# Nanobody variants against a Parachlamydiaceae 8-oxo-dGTP diphosphatase

The target is 8-oxo-dGTP diphosphatase from Parachlamydiaceae.

Target sequence: MQQVTRFGVYGVAIRDGKILLITKKPQGCYPSMLDLPGGGIEFGETAEDTLRREFSEEVGMTFQKMHLLDNLSNCMKITHLEKPFLFHHVGQIYQVEEWEVMQHIQPEEIFSWYRLSDLNHDILTPLTRKALHLPAIASAQKC

Starting nanobody, numbered sequentially along the chain: QVQLQESGGGLVQPGGSLRLSCAASGTTIRKNILGWYRQAPGKERELVASILFNDRTNYAESVEGRFTISRDNVKNTLYLQMNSLKPEDTAMYYCRDYRSNSWGQGTQVTVSS

Modelled complex:
Amino acid sequence: MQQVTRFGVYGVAIRDGKILLITKKPQGCYPSMLDLPGGGIEFGETAEDTLRREFSEEVGMTFQKMHLLDNLSNCMKITHLEKPFLFHHVGQIYQVEEWEVMQHIQPEEIFSWYRLSDLNHDILTPLTRKALHLPAIASAQKC
Amino acid sequence: QVQLQESGGGLVQPGGSLRLSCAASGTTIRKNILGWYRQAPGKERELVASILFNDRTNYAESVEGRFTISRDNVKNTLYLQMNSLKPEDTAMYYCRDYRSNSWGQGTQVTVSS
């Protein structure tokens, strides 16, 4: 069975008990699931480069502060185009702060602010689901 | 520490052109998000143009088609080419590095008949 490893950087933005999530495309490995904004590290990028690029591209936002919450991983069998493979997803999860919406940008992804207390965890990508259990984020759910 | 220095402003007649420069130090602009803002007297500072990591550019509707943002990674310099200038483009122009939230001191553009 084929094995695939992906490294990504993902950002957590929380406001008033809500978290910013994108909707994954229906044709991908996580069809229509909700995910943290972020993506794969490109050659020569730091984690900060990756996260700033992905936020501006995917949700049209910038931020001033970021700090690492944890490095998370998930390994699972998935089926894509009727072929099974083992998917090893490694993600650096950052909290982002002091964000602003960039004017005049067309974001590449569909996104919204979701109330943490109302989220159905079954529709979250595996890494996002794990990220919601991190202490800093779990504390925001209790507020 | 990040320093940004604008230049290239001046007085120009309607329909004229100017090119603004923003020389950066203490940061590299190669993979950075950068923007040009302007502020007219008595008005809020507004975003005019921005350039992203992948060189995707964005413009305010009032300047689209007339202004062009670009960068020179060798010179570590951001540019704003302003064509077909109008009196309403009169403002102090500032460059911004989004990562450090640093601003330049500004350069004045005055468009008058």

All structures and binding outcomes here are computed predictions, and none is an experimental measurement.

## F53P

The first variant replaces F53, a CDR2 residue of the binder that lies against R52 and R53 of the target. Once F53P is in the sequence, predicted affinity is much higher, and the variant becomes the parent on which further replacements are made.

Proline keeps the contact with target R53 and gives up R52, while binder I33 newly reaches target S56. The compact, rigid residue may steady the loop and let it settle closer to the target helix.

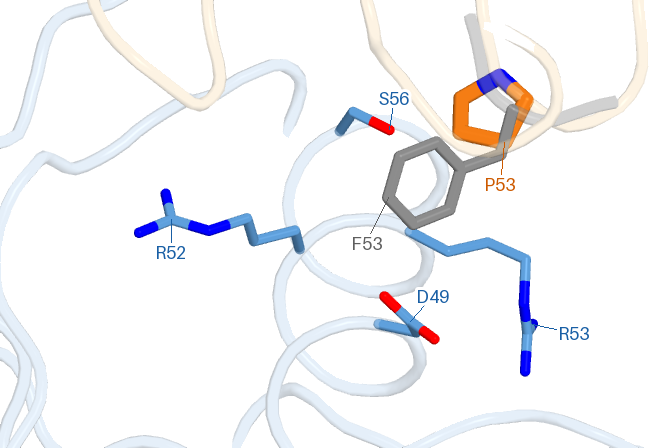
F53P near target D49, R52, R53 and S56, with the old side chain in gray, the new one in orange and target residues in blue. Each close-up shows one of several predicted models, with close polar atoms joined by dashes; the description keeps to bonds found in a majority of the models.

## R99Y

Binder R99, in CDR3, forms salt bridges with target E48 and D49 and rests against R52 despite their like charges. The sequence containing R99Y is predicted to bind far more loosely, so the parent is kept.

The model cannot place this variant with confidence, which leaves its contacts unknown. Tyrosine is neutral, and losing the attraction to the acidic side chains is a likely cause.

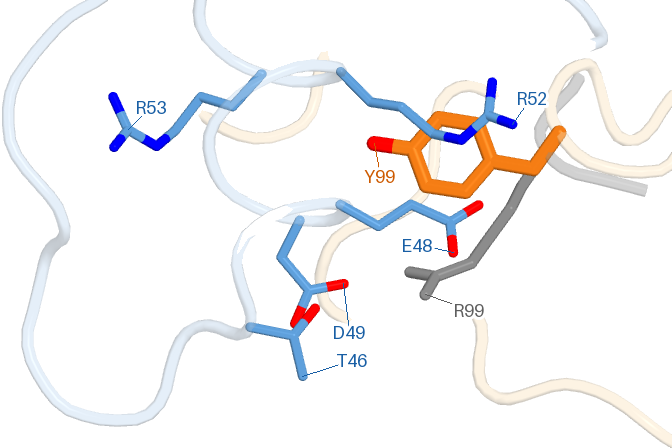
R99Y with target T46, E48, D49, R52 and R53.

## K31R

In CDR1, binder K31 hydrogen-bonds to the backbone of target G44 and forms a salt bridge with D49. In essence, K31R pushes predicted binding upward, and it is carried forward.

Arginine preserves the D49 salt bridge and also lies against target E45, although binder R99 loses its bridge to E48. The broad guanidinium group probably covers this acidic patch better than the lysine amine does.

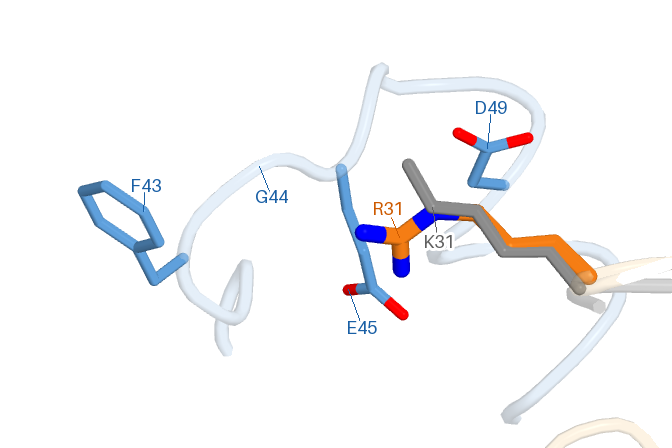
K31R beside target F43, G44, E45 and D49.

## Y98V

Binder Y98, in CDR3, contacts target T62 and M102, and a backbone hydrogen bond ties it to Q64. Per the model, Y98V probably lowers affinity by a large margin, and tyrosine stays.

No reliable binding arrangement emerges. Valine is hydrophobic but short and branched, so it presumably cannot cover the surface that the ring spans.

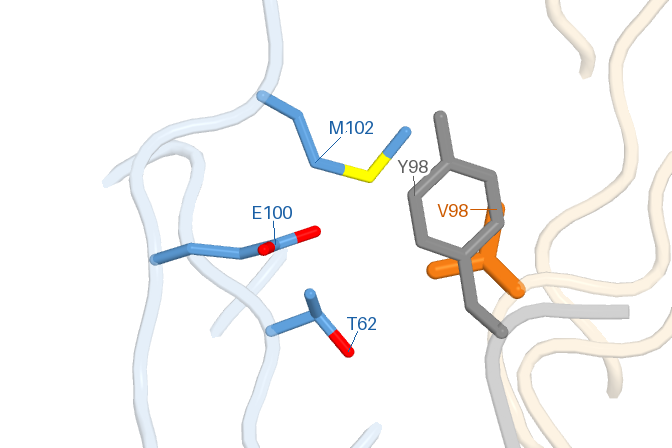
Y98V with target T62, E100 and M102.

## Y98N

This variant puts asparagine in place of the same binder tyrosine, which sits over target T62 and M102. Once Y98N is in the sequence, computed affinity is much lower, and the parent is unchanged.

The position of the nanobody is again uncertain. A small polar amide seems no better a substitute than valine, which suggests that the size and shape of the ring matter.

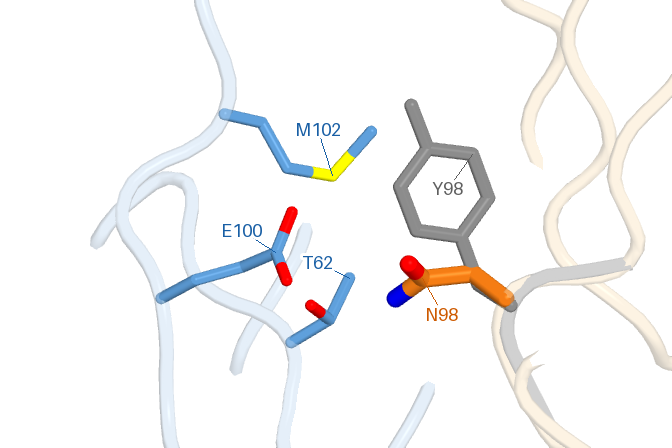
Y98N laid onto the parent's pose, with target T62, E100 and M102.

## Y59F

Binder Y59, in CDR2, only grazes target H104. The sequence containing Y59F is predicted to bind about as tightly as the parent, and the replacement is not adopted.

Phenylalanine makes the same marginal contact. The hydroxyl apparently contributes little at this edge of the interface.

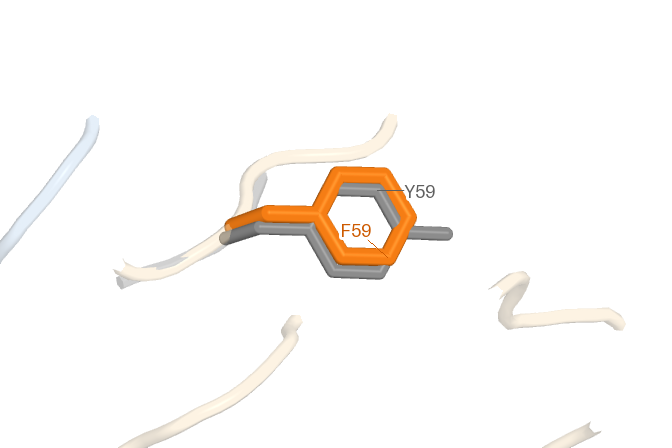
Y59F, with no target residue close enough to be drawn.

## R56M

Binder R56, also in CDR2, lies against target E108 and forms a salt bridge with it. R56M pushes predicted binding sharply downward, so arginine is retained.

The modelled complex is too uncertain for its contacts to be read. Methionine offers a long, flexible chain without a charge, which points to the pairing with E108 as the likely contribution of arginine.

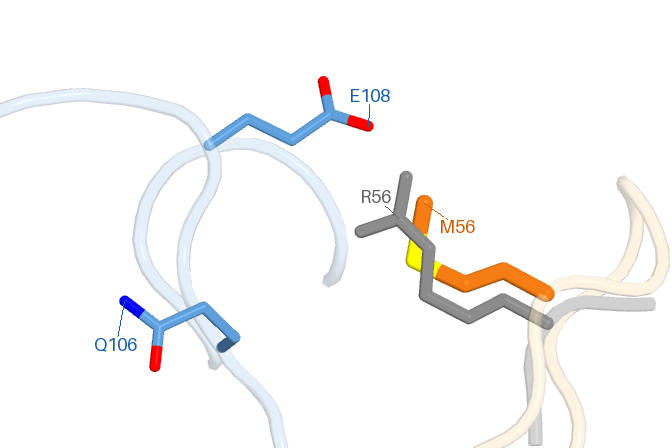
R56M near target Q106 and E108.

## R99Q

Glutamine here replaces binder R99, which in the current parent bridges to target D49 and touches R52. Per the model, R99Q probably weakens binding greatly, and it is set aside.

Glutamine still touches target R52, but the salt bridge is gone. Both neutral replacements, tyrosine and glutamine, remove the like-charge pairing with R52, yet both fare badly. Attraction to the neighbouring acids therefore appears to outweigh that repulsion.

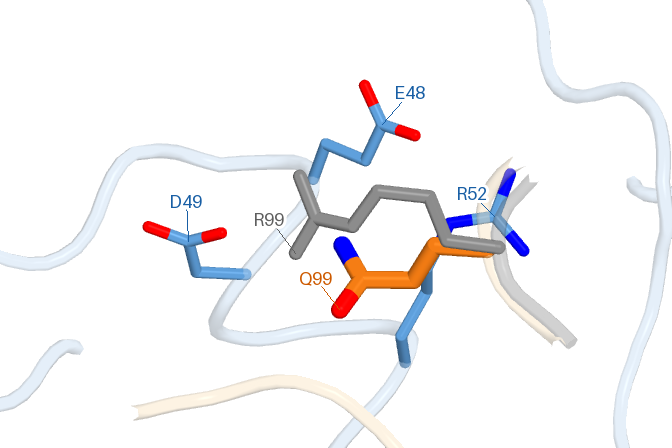
R99Q with target E48, D49 and R52.

## I33V and N54R

This variant carries two replacements. Binder I33, in CDR1, contacts target S56, T62 and M102, while binder N54, in CDR2, hydrogen-bonds to target E57. Once I33V and N54R are in the sequence, predicted affinity is higher, and both enter the parent.

Valine keeps T62 and M102 but no longer reaches S56. Arginine forms salt bridges with target E42 and E57 and lies alongside the like-charged R53, and binder R99 regains its bridge to E48. The added charge pairing is a plausible explanation, but the gain cannot be assigned to either replacement alone.

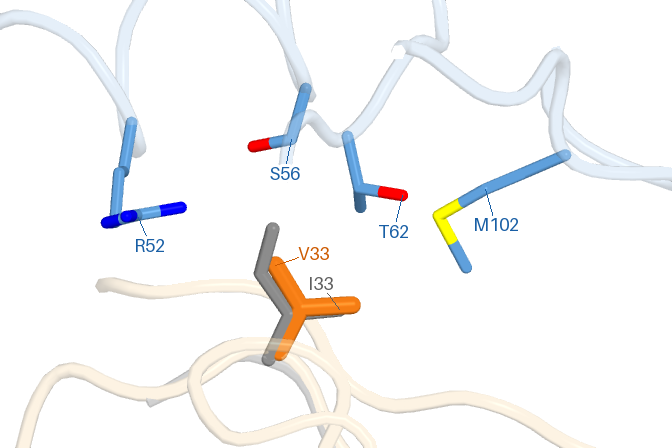
I33V among target R52, S56, T62 and M102.

## R54V

Valine now replaces binder R54, which bridges target E42 and E57 and rests against R53. The sequence containing R54V is predicted to bind far more loosely, so R54 remains.

Valine only skims target R53 and E57, the salt bridges at this position vanish, and binder L52 loses contact with target I105. The site seems to favor a side chain that can engage the acids, as asparagine does by hydrogen bonding and arginine by charge. The comparison supports arginine over valine, but does not show what I33V contributes.

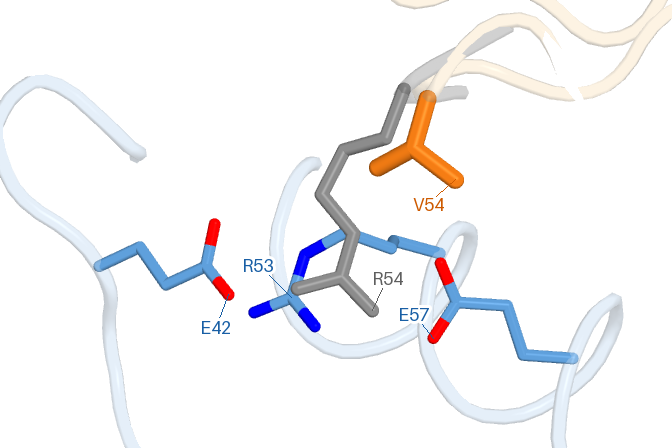
R54V near target E42, R53 and E57.

## Y98S

Serine replaces binder Y98, whose partners are still target T62, M102 and, through the backbone, Q64. Y98S pushes computed binding steeply downward and is not carried forward.

Serine keeps the T62 contact and the backbone hydrogen bond but does not reach M102. Binder V33 also loses M102, and binder R31 loses the salt bridges it makes in the parent with target E45 and D49. The backbone bond thus seems insufficient, and a small side chain may loosen the seating of CDR1 as well.

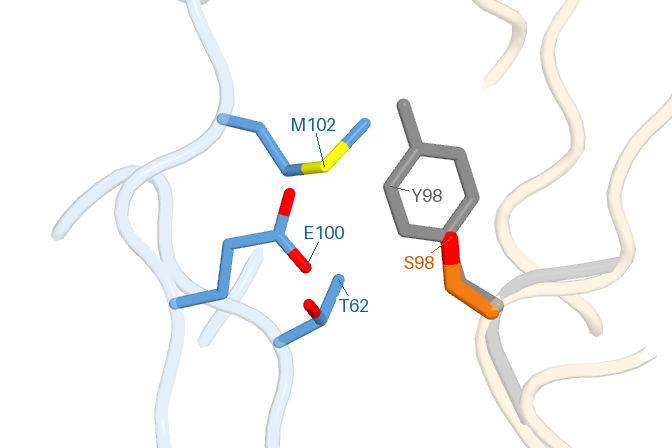
Y98S with target T62, E100 and M102.

## L52F

Binder L52, in CDR2, sits among target S56, M102 and I105. Per the model, L52F probably lowers affinity, and leucine is kept.

Phenylalanine retains these partners and adds target E57, while binder N58 loses contact with target H104. The larger ring may displace the neighbouring part of CDR2, so an added contact need not mean a better fit.

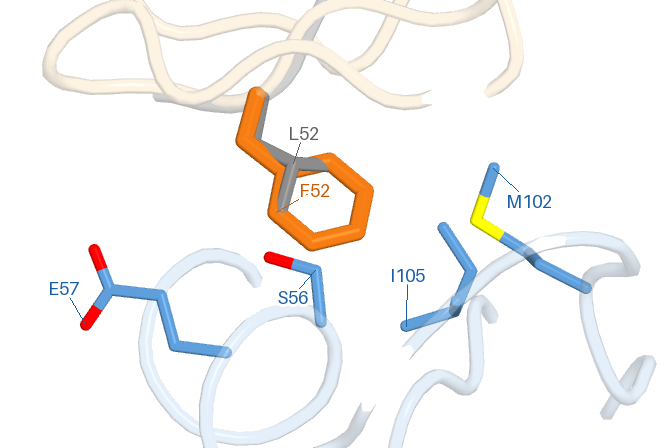
L52F among target S56, E57, M102 and I105.

## L52Y

Tyrosine takes the place of the same binder leucine, next to target S56, M102 and I105. Once L52Y is in the sequence, predicted affinity is much lower, and the parent stands.

The immediate partners are unchanged, but binder R31 loses its salt bridge to target E45, and framework residue L47 loses a backbone hydrogen bond to target H104. As with phenylalanine, the losses occur elsewhere, suggesting that an aromatic ring here shifts the nanobody. The local contacts do not explain why tyrosine costs more.

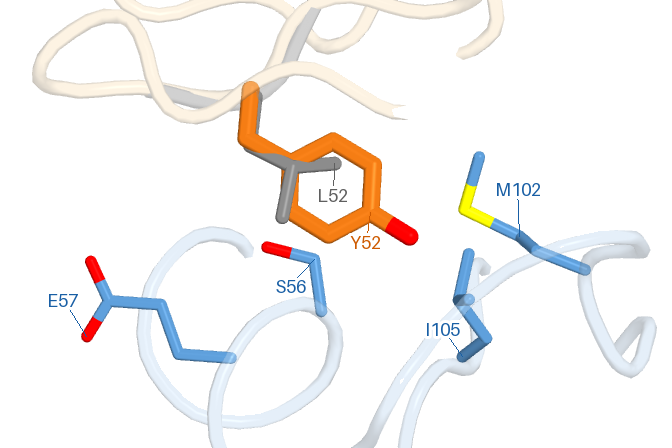
L52Y among target S56, E57, M102 and I105.

## Y98H

Histidine replaces binder Y98 at its site over target T62 and M102. The sequence containing Y98H is predicted to bind with roughly unchanged tightness, and the parent keeps tyrosine.

Histidine preserves both contacts and the backbone hydrogen bond to target Q64, although binder V33 loses M102. Set beside valine, asparagine and serine, this result suggests that the position needs a flat aromatic ring able to reach M102, and that the tyrosine hydroxyl is dispensable.

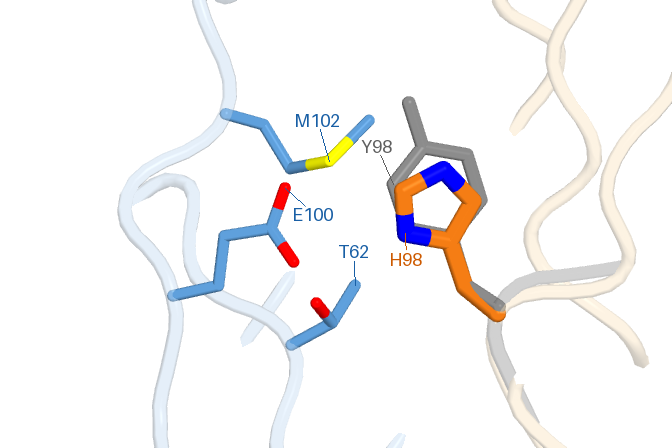
Y98H with target T62, E100 and M102.

## S50F and R96K

Binder S50, in CDR2, lies just at the edge of target M102 and I105, and binder R96, in CDR3, forms a salt bridge with target E100. Together, S50F and R96K push predicted binding far downward, and neither is adopted.

Phenylalanine presses against M102, while lysine scarcely reaches E100 and forms no salt bridge. Binder V33 loses target T62, and binder L47 loses both target Q103 and its backbone bond to H104. Crowding by the ring, the shorter reach of lysine, or both could be responsible, since neither replacement is examined alone.

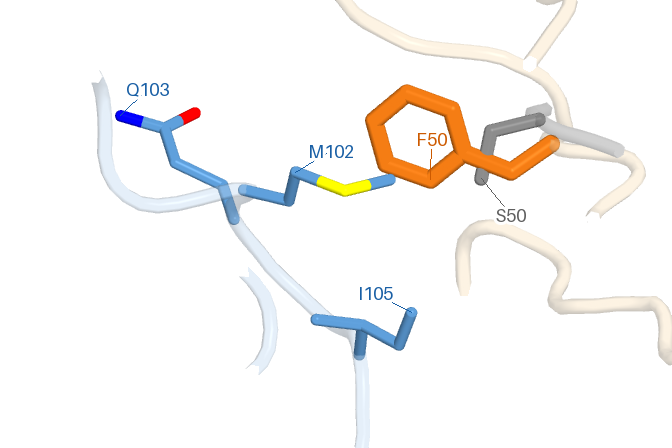
S50F beside target M102, Q103 and I105.

## The resulting design

The best design overall combines K31R, I33V, F53P and N54R. It is predicted to bind far better than the starting nanobody, and its interface is modelled with confidence.

Its sequence is: QVQLQESGGGLVQPGGSLRLSCAASGTTIRRNVLGWYRQAPGKERELVASILPRDRTNYAESVEGRFTISRDNVKNTLYLQMNSLKPEDTAMYYCRDYRSNSWGQGTQVTVSS

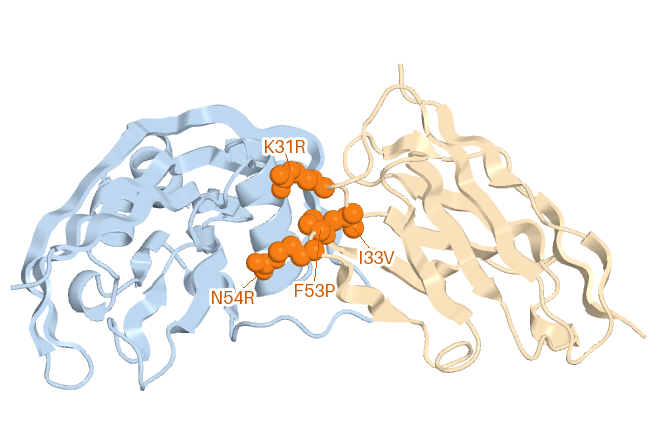
The whole final complex, with the target in pale blue, the binder in pale orange and the side chains that differ from the start as orange spheres.

## What the target wants from a binder

The predictions favor long, positively charged side chains facing the target's acidic residues. Binder R31 pairs with target E45 and D49, R54 with E42 and E57, R56 with E108, and R99 with E48 and D49. Every neutral replacement of arginine at 54, 56 or 99 is predicted to cost heavily, even where it relieves a like-charge pairing. Binder R96 also pairs with target E100, although its individual importance is unresolved.

Around target T62, M102 and I105, the predictions favor a close match in shape. Binder position 98 appears to need a ring, either tyrosine or histidine, position 52 does best with leucine, and position 33 accommodates valine. Proline at 53 suits the helix bearing target R53. Binder L47, N58 and A60 line the target's Q103 to I105 loop but are not varied, and position 59 is indifferent between tyrosine and phenylalanine.

The changes to avoid, according to the model, are removal of the charge at 54, 56 or 99, small side chains at 98, aromatic bulk at 52, and the combination of S50F with R96K.